# A nanobody against a SiaC family protein

The target was a SiaC family regulatory phosphoprotein domain-containing protein from Crocinitomicaceae, possibly a single domain of it. The site was a face of beta strands and their adjoining loops. Structures and binding outcomes were all computed, with nothing measured at the bench.

Target sequence: MQRLKIDPTASSFFVDLNADTGIFNFQGESRPENAPSFFEPIIAWLITYRNTIEKDKDSHHLKVIFKLDYFNSTSTKYIVDIAKLLKSIDDLPNVNLATEWFYKSIDEDIRDSGNELIDWTGLKIKLIPYD

Starting nanobody: QVQLQESGGGLVQAGGSLRLSCAASGRTSGIYLMGWFRQAPGKEREFVAAIFLSGGGANYADSVKGRFTISRDNAKNTVYLQMNSLKPEDTAVYYCAAFLFPLSSPPEIYWGQGTQVTVSS

Backbone model:
């Protein structure tokens, strides 16, 4: 499946979704003027990925990395949808998925958002502070 | 800085086997994934196999599943690629890659110089 790579801007995340290595990476800030235009391709890619590996007999090992500095409320809705998709992927019997949520030690808002994602979606997330 | 040294390439007949090694040296403590990519003449570099260092398992390209096995020796910072049932289409330069995730930087990928694998029919 073709890799999805989106370069960061001042208002949108770096995104790197690599089905070969199993690394899904989200980093930076998100306040896009057109949130559907930014997020819908990401969601579509994840849906296609889930459908592809659901039919596959082989095991898939995934690591999802969130290192988000800021995101607005509109982005939060899409991040929740992404986390729900990741949960549905992790529920597949042939998938081993680990999600890591990096936050600056002083940023309690980003830490709390990670905990809320766990509560809202059931996705297992390891919260990792950094300085 | 991470340095990667591949070894084990060579010429082999179809149906044969080879074992590649890749030793990592330098600042290896941040490596979370190591793997192999290959590039045939006139083609783009393609994924072959990768293994997570902390219990995440291994992933393989569809073209090598069941024939190739990646393994690791964390004490030596070394990964191995056992290649069985080799085919002429496996002919390529095989590159080792190490994926780092420094906490304050974007993920970094370090590449070896490559080792030639040639499978004759």

Numbering is sequential along each chain. Each step applied swaps to the nanobody and was compared with the reference, the best design up to that point.

## Step 1: CDR2 and CDR3

Grafting p.Phe52Tyr/p.Phe99Tyr onto the starting design greatly loosened its predicted grip. Binder Phe52 had rested against target Ile23, His61 and Lys63, and binder Phe99 against target Thr21. The variant could not be placed reliably. An added hydroxyl can be costly if buried without a partner, but neither swap could be singled out.

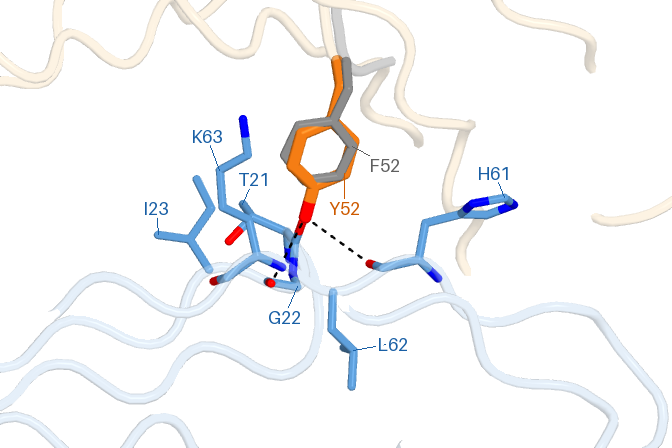
The p.Phe52Tyr swap with target Ile23, His61 and Lys63, showing the old side chain in gray, the new in orange and target residues in blue. Only one of the repeated predictions is pictured each time, with dashes for its possible hydrogen bonds; the text goes by what most predictions agree on, which may be fewer bonds.

## Step 2: CDR2

The swap p.Asn59Leu amounted to a large downgrade in predicted binding. Binder Asn59 had hydrogen-bonded to the backbone of target Thr21 and His61, and leaned on His61. Leucine is similar in size but cannot make those bonds, which probably explains why no dependable binding mode emerged.

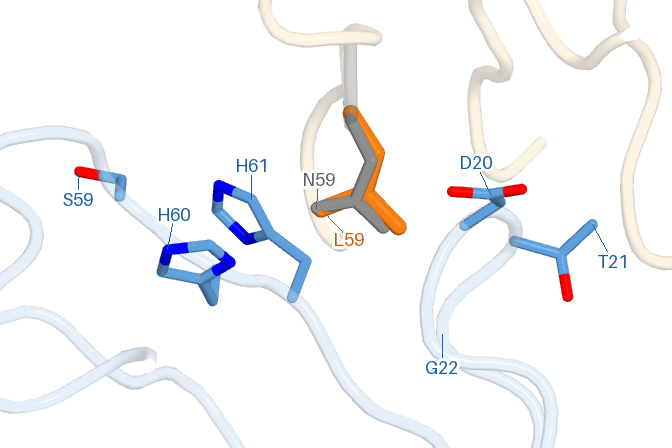
The p.Asn59Leu variant laid onto the earlier pose, with target Thr21, Gly22 and His61.

## Step 3: CDR3

For p.Phe99His/p.Phe101His, predicted affinity stayed about flat. Binder position 99 moved from target Thr21 to Ile23. Position 101 left target Ile65, met Phe102 and hydrogen-bonded to Glu100. The smaller, polar rings seemed to trade contacts evenly, and the starting design remained the reference.

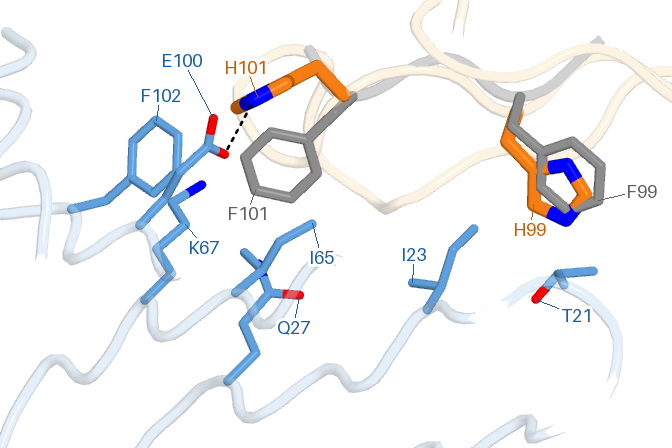
The p.Phe99His/p.Phe101His swaps with target Thr21, Ile23, Ile65, Glu100 and Phe102.

## Step 4: CDR2 and CDR3

Adding p.Gly56Ser/p.Pro107Ala sharply weakened the modelled hold, leaving the binding mode uncertain. Binder Gly56 had made a backbone hydrogen bond to target His61, while Pro107 only grazed target Asn25 and Gln27. Glycine permits unusual backbone angles and proline stiffens a loop, so either swap could have disturbed loop shape.

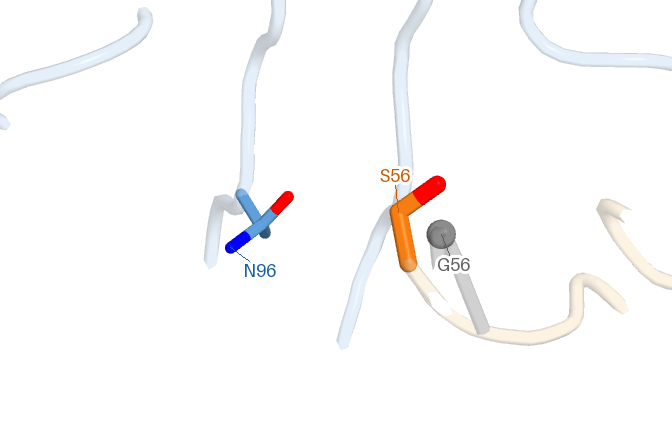
The p.Gly56Ser swap, drawn with target Asn96.

## Step 5: CDR1

On its own, p.Leu33Gln was an upgrade to predicted binding. Binder Leu33 had lain against target Thr21 and Ile23. Glutamine kept the Ile23 contact and hydrogen-bonded to the Thr21 backbone, while binder Pro106 gained contact with target Phe14. The amide probably suited a spot where a nonpolar side chain adjoins available backbone. This design became the reference.

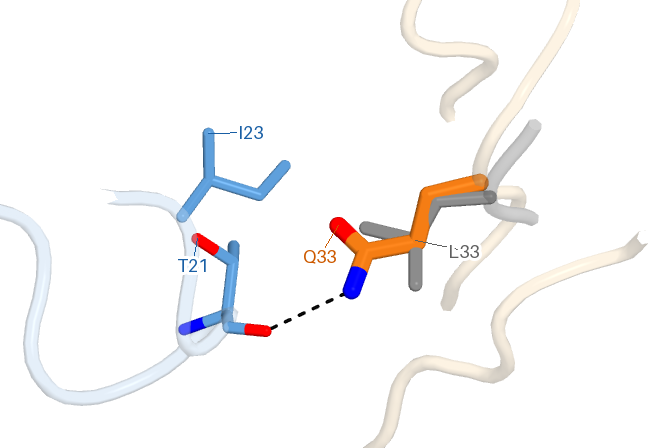
The p.Leu33Gln swap with target Thr21 and Ile23.

## Step 6: CDR2 and CDR3

With p.Phe52Glu/p.Leu103Met, predicted affinity fell steeply, and the model found no convincing placement. Binder Phe52 had covered target Ile23, His61 and Lys63. Leu103 had touched target Tyr130 and bonded through its backbone to Lys67. Replacing a ring with a charge beside Ile23 looked the harsher change, though methionine was not tested separately.

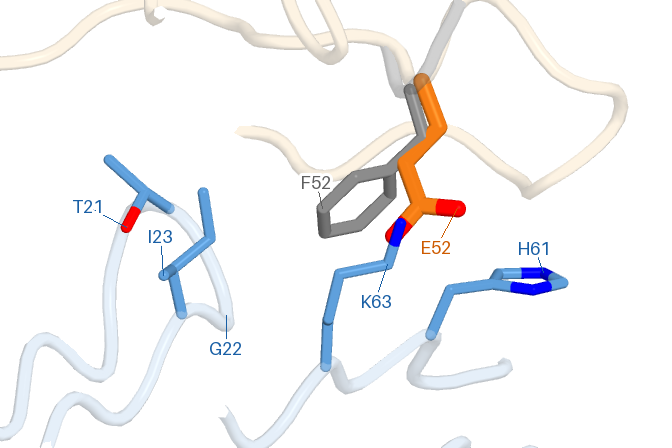
The p.Phe52Glu swap with target Ile23, His61 and Lys63.

## Step 7: CDR2 and CDR3

Introducing p.Gly56Ser/p.Phe101Ile loosened the predicted grip. Binder Ser56 only brushed target His61, without glycine's backbone bond. Ile101 kept target Phe102 but lost Ile65. Elsewhere, binder Pro102 reached target Gln27 and binder Leu103 left target Tyr130. Both swapped positions gave up a contact, so either could have contributed.

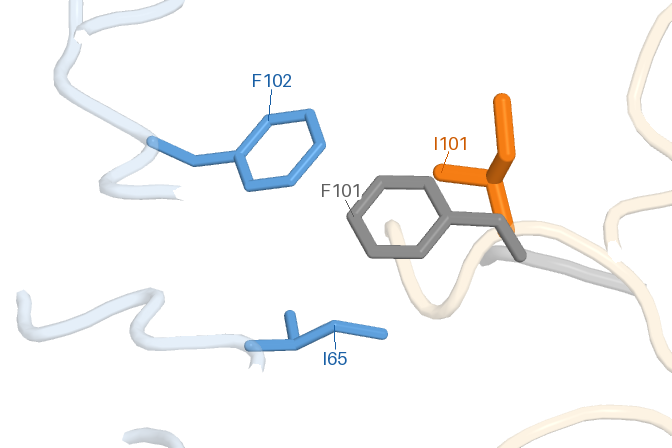
The p.Phe101Ile swap with target Ile65 and Phe102.

## Step 8: CDR3

The pair p.Ser104His/p.Pro106Leu counted as an upgrade in modelled binding. Binder Ser104 had hardly reached target Gln27, whereas histidine settled against target Tyr130. Pro106 had contacted target Phe14, and leucine extended this to Pro8 and Gln27. Binder Leu103 also gained target Phe102, and Ser105 made a backbone bond to target Gln27.

The larger side chains plausibly covered ring-rich surface that had gone unused. Both were carried into the new reference.

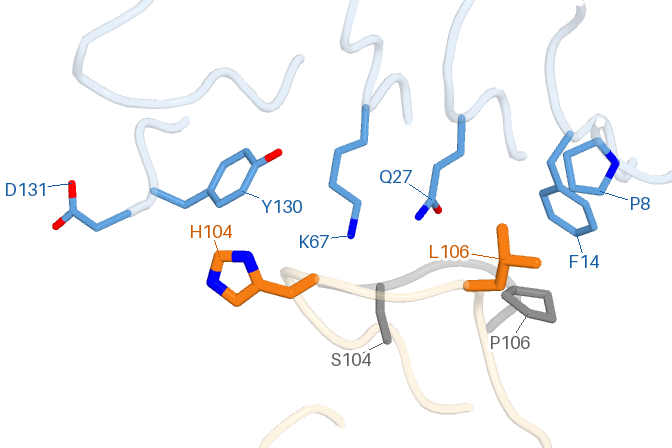
The p.Ser104His/p.Pro106Leu swaps with target Pro8, Phe14, Gln27 and Tyr130.

## Step 9: CDR3

For p.Phe99Tyr/p.Phe101Leu, predicted affinity went up. Binder position 99 exchanged target Thr21 for Ile23, and its new hydroxyl could bond to target Asn25. Leu101 retained target Ile65 and Phe102 but gave up Lys67. Binder Ser54 and Gly55 gained backbone bonds to target Lys63, while Leu103 lost target Phe102.

The extra hydrogen bonds offered a likely explanation, and both swaps joined the reference. Tolerance of Tyr99 here cast suspicion on Tyr52 in step 1, although the backgrounds differed.

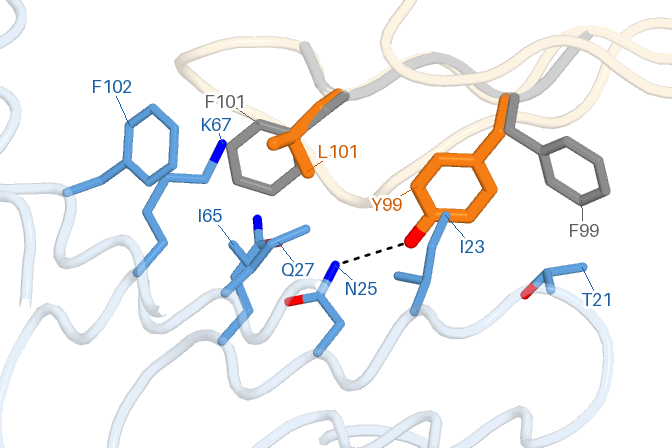
The p.Phe99Tyr/p.Phe101Leu swaps with target Ile23, Asn25, Ile65 and Phe102.

## Step 10: CDR2

Placing p.Asn59Ser on the reference greatly weakened its predicted hold. Binder Asn59's bonds to the backbone of target Thr21 and His61 disappeared, and serine made no lasting contact. The backbone bonds from binder Gly55 to target Lys63 and binder Gly56 to target His61 also went. Together with step 2, this suggested that the position needed both the reach and the polarity of asparagine.

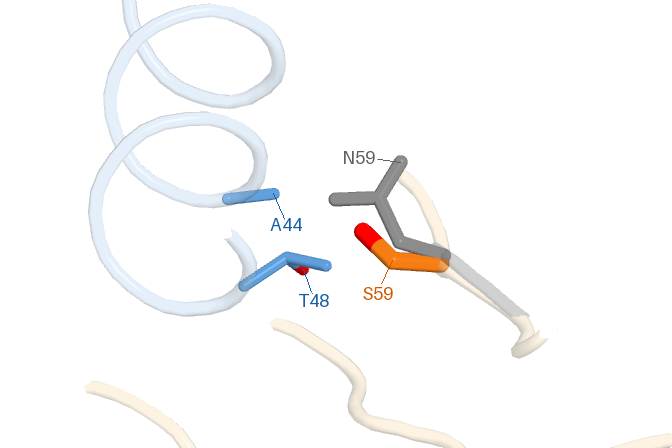
The p.Asn59Ser swap with the old binder laid onto the new pose, drawn with target Ala44 and Thr48.

## Step 11: CDR2 and CDR3

Together, p.Gly55Ile/p.Leu106Lys were a major downgrade to expected binding. Binder Ile55 lost glycine's bond to target Lys63, and the backbone bonds of binder Ser54 and Gly56 vanished too. Lys106 left target Phe14 and only skimmed Pro8 and Gln27. A new salt bridge from binder Lys65 to target Asp56 did not compensate. Bulk in the CDR2 turn and charge on a largely nonpolar patch were both plausible causes.

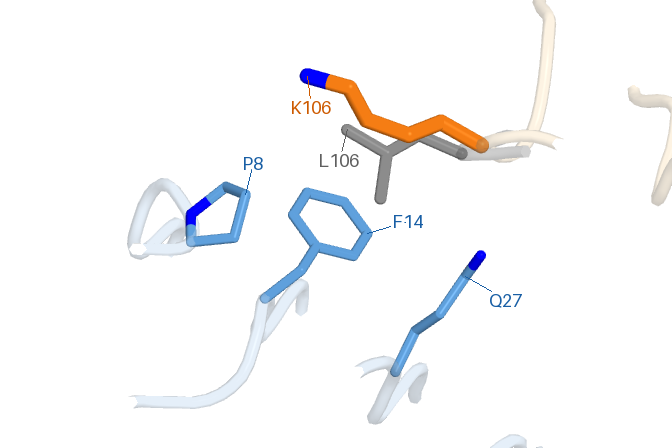
The p.Leu106Lys swap with target Pro8, Phe14 and Gln27.

## Step 12: CDR2 and CDR3

With p.Gly56Ala/p.Leu106Val, predicted affinity went down. Binder Ala56 preserved the backbone bond to target His61, but Ser54 and Gly55 lost theirs to target Lys63. Val106 lost target Pro8 and Phe14 and scarcely met Gln27. Valine was probably too short for that patch, though alanine may also have strained the turn.

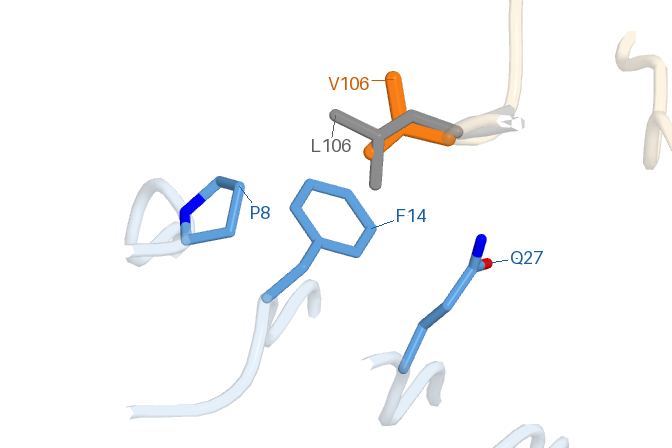
The p.Leu106Val swap with target Pro8, Phe14 and Gln27.

## Step 13: CDR1 and CDR3

Grafting p.Tyr32Phe/p.Ile109Glu onto the reference left its predicted grip about the same. Binder Phe32 retained tyrosine's contacts with target Ile23, Lys63 and Ile65, but lost Glu100 and the hydrogen bond to it. Ile109 had just grazed target Arg3. Glutamate formed a salt bridge there, while approaching the like charge of target Asp16.

Binder Tyr99 gained a bond to target Asp16, and Ser54 lost its bond to target Lys63. Gains and losses may have cancelled, and neither swap was kept.

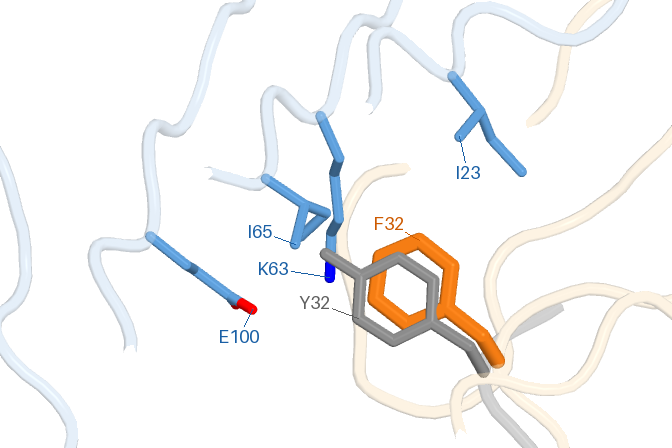
The p.Tyr32Phe swap with target Ile23, Lys63, Ile65 and Glu100.

## Step 14: CDR1 and CDR3

The combination p.Gln33Leu/p.Leu101Val was a downgrade in computed binding. Binder Leu33 touched target Thr21 and Ile23 without glutamine's backbone-directed bond, and Val101 held target Ile65 but not Phe102. Binder Gly55 also lost its bond to target Lys63.

New contacts from binder Phe52, Tyr99 and Leu103 to target Gly22, Asp16 and Phe102, respectively, did not make up the difference. The result agreed with step 5, although valine's shorter reach may have contributed.

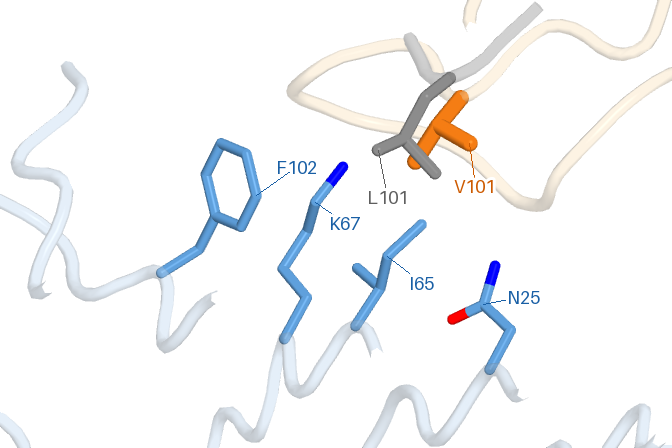
The p.Leu101Val swap with target Ile65 and Phe102.

## Step 15: CDR1

For p.Gln33Glu, predicted affinity dropped sharply, and the nanobody shifted on the target. Binder Gln33 had touched target Ile23 and bonded to the Thr21 backbone. Glutamate instead paired with target Lys63, close to the like-charged Glu100.

Binder Tyr32 moved from target Lys63 and Ile65 to Phe102, binder Phe47 moved from target Asp20 to His61, and binder Phe52 reached target Glu100. Glutamate matches glutamine in shape but lacks its hydrogen-bond donor, so that loss and the added charge were the likely causes.

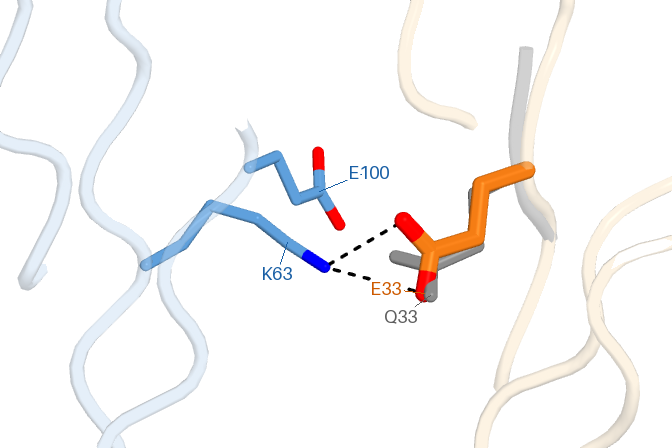
The p.Gln33Glu swap with the old binder laid onto the new pose, drawn with target Lys63 and Glu100.

## The best design

The step 9 design, carrying p.Leu33Gln/p.Phe99Tyr/p.Phe101Leu/p.Ser104His/p.Pro106Leu, was best overall. Its predicted binding was far better than the start's, and its interface was modelled with confidence.

Final nanobody: QVQLQESGGGLVQAGGSLRLSCAASGRTSGIYQMGWFRQAPGKEREFVAAIFLSGGGANYADSVKGRFTISRDNAKNTVYLQMNSLKPEDTAVYYCAAYLLPLHSLPEIYWGQGTQVTVSS

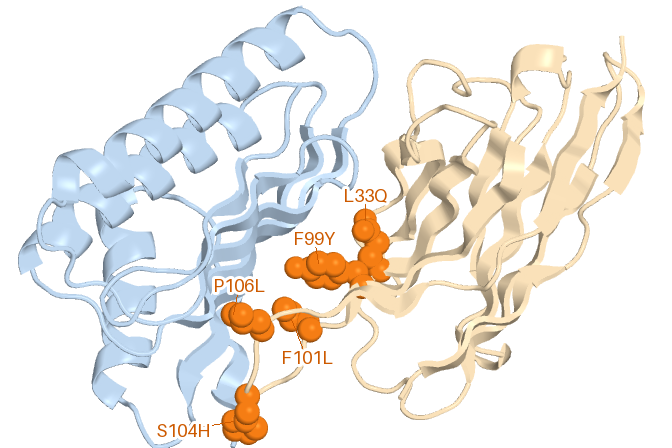
The final complex, with the target pale blue, the binder pale orange and side chains that differ from the start as orange spheres.

## What this target wants

The predictions favored neutral amides facing the target backbone: binder Gln33 at target Thr21, and binder Asn59 at target Thr21 and His61. Single swaps made these the clearest preferences. Leucine or glutamate at 33 and leucine or serine at 59 all fared worse.

The remaining evidence came from paired swaps and was less certain. It favored aromatic rings at binder positions 32, 52 and 99 around target Ile23, with phenylalanine at 52 and Tyr99 reaching target Asn25. Glycines at binder 55 and 56 suited the turn that bonded to target Lys63 and His61. In CDR3, binder Leu101 spanned target Ile65 and Phe102, binder Leu103 and His104 met target Tyr130, and binder Leu106 covered target Pro8 and Phe14.

Designs with side chains added to those glycines, beta-branched residues at binder 101 or 106, or charge at binder 33, 52 or 106 were all predicted to bind less well. No new salt bridge came with an improvement. The models preferred well-fitted nonpolar contacts supported by hydrogen bonds, many of them involving backbone.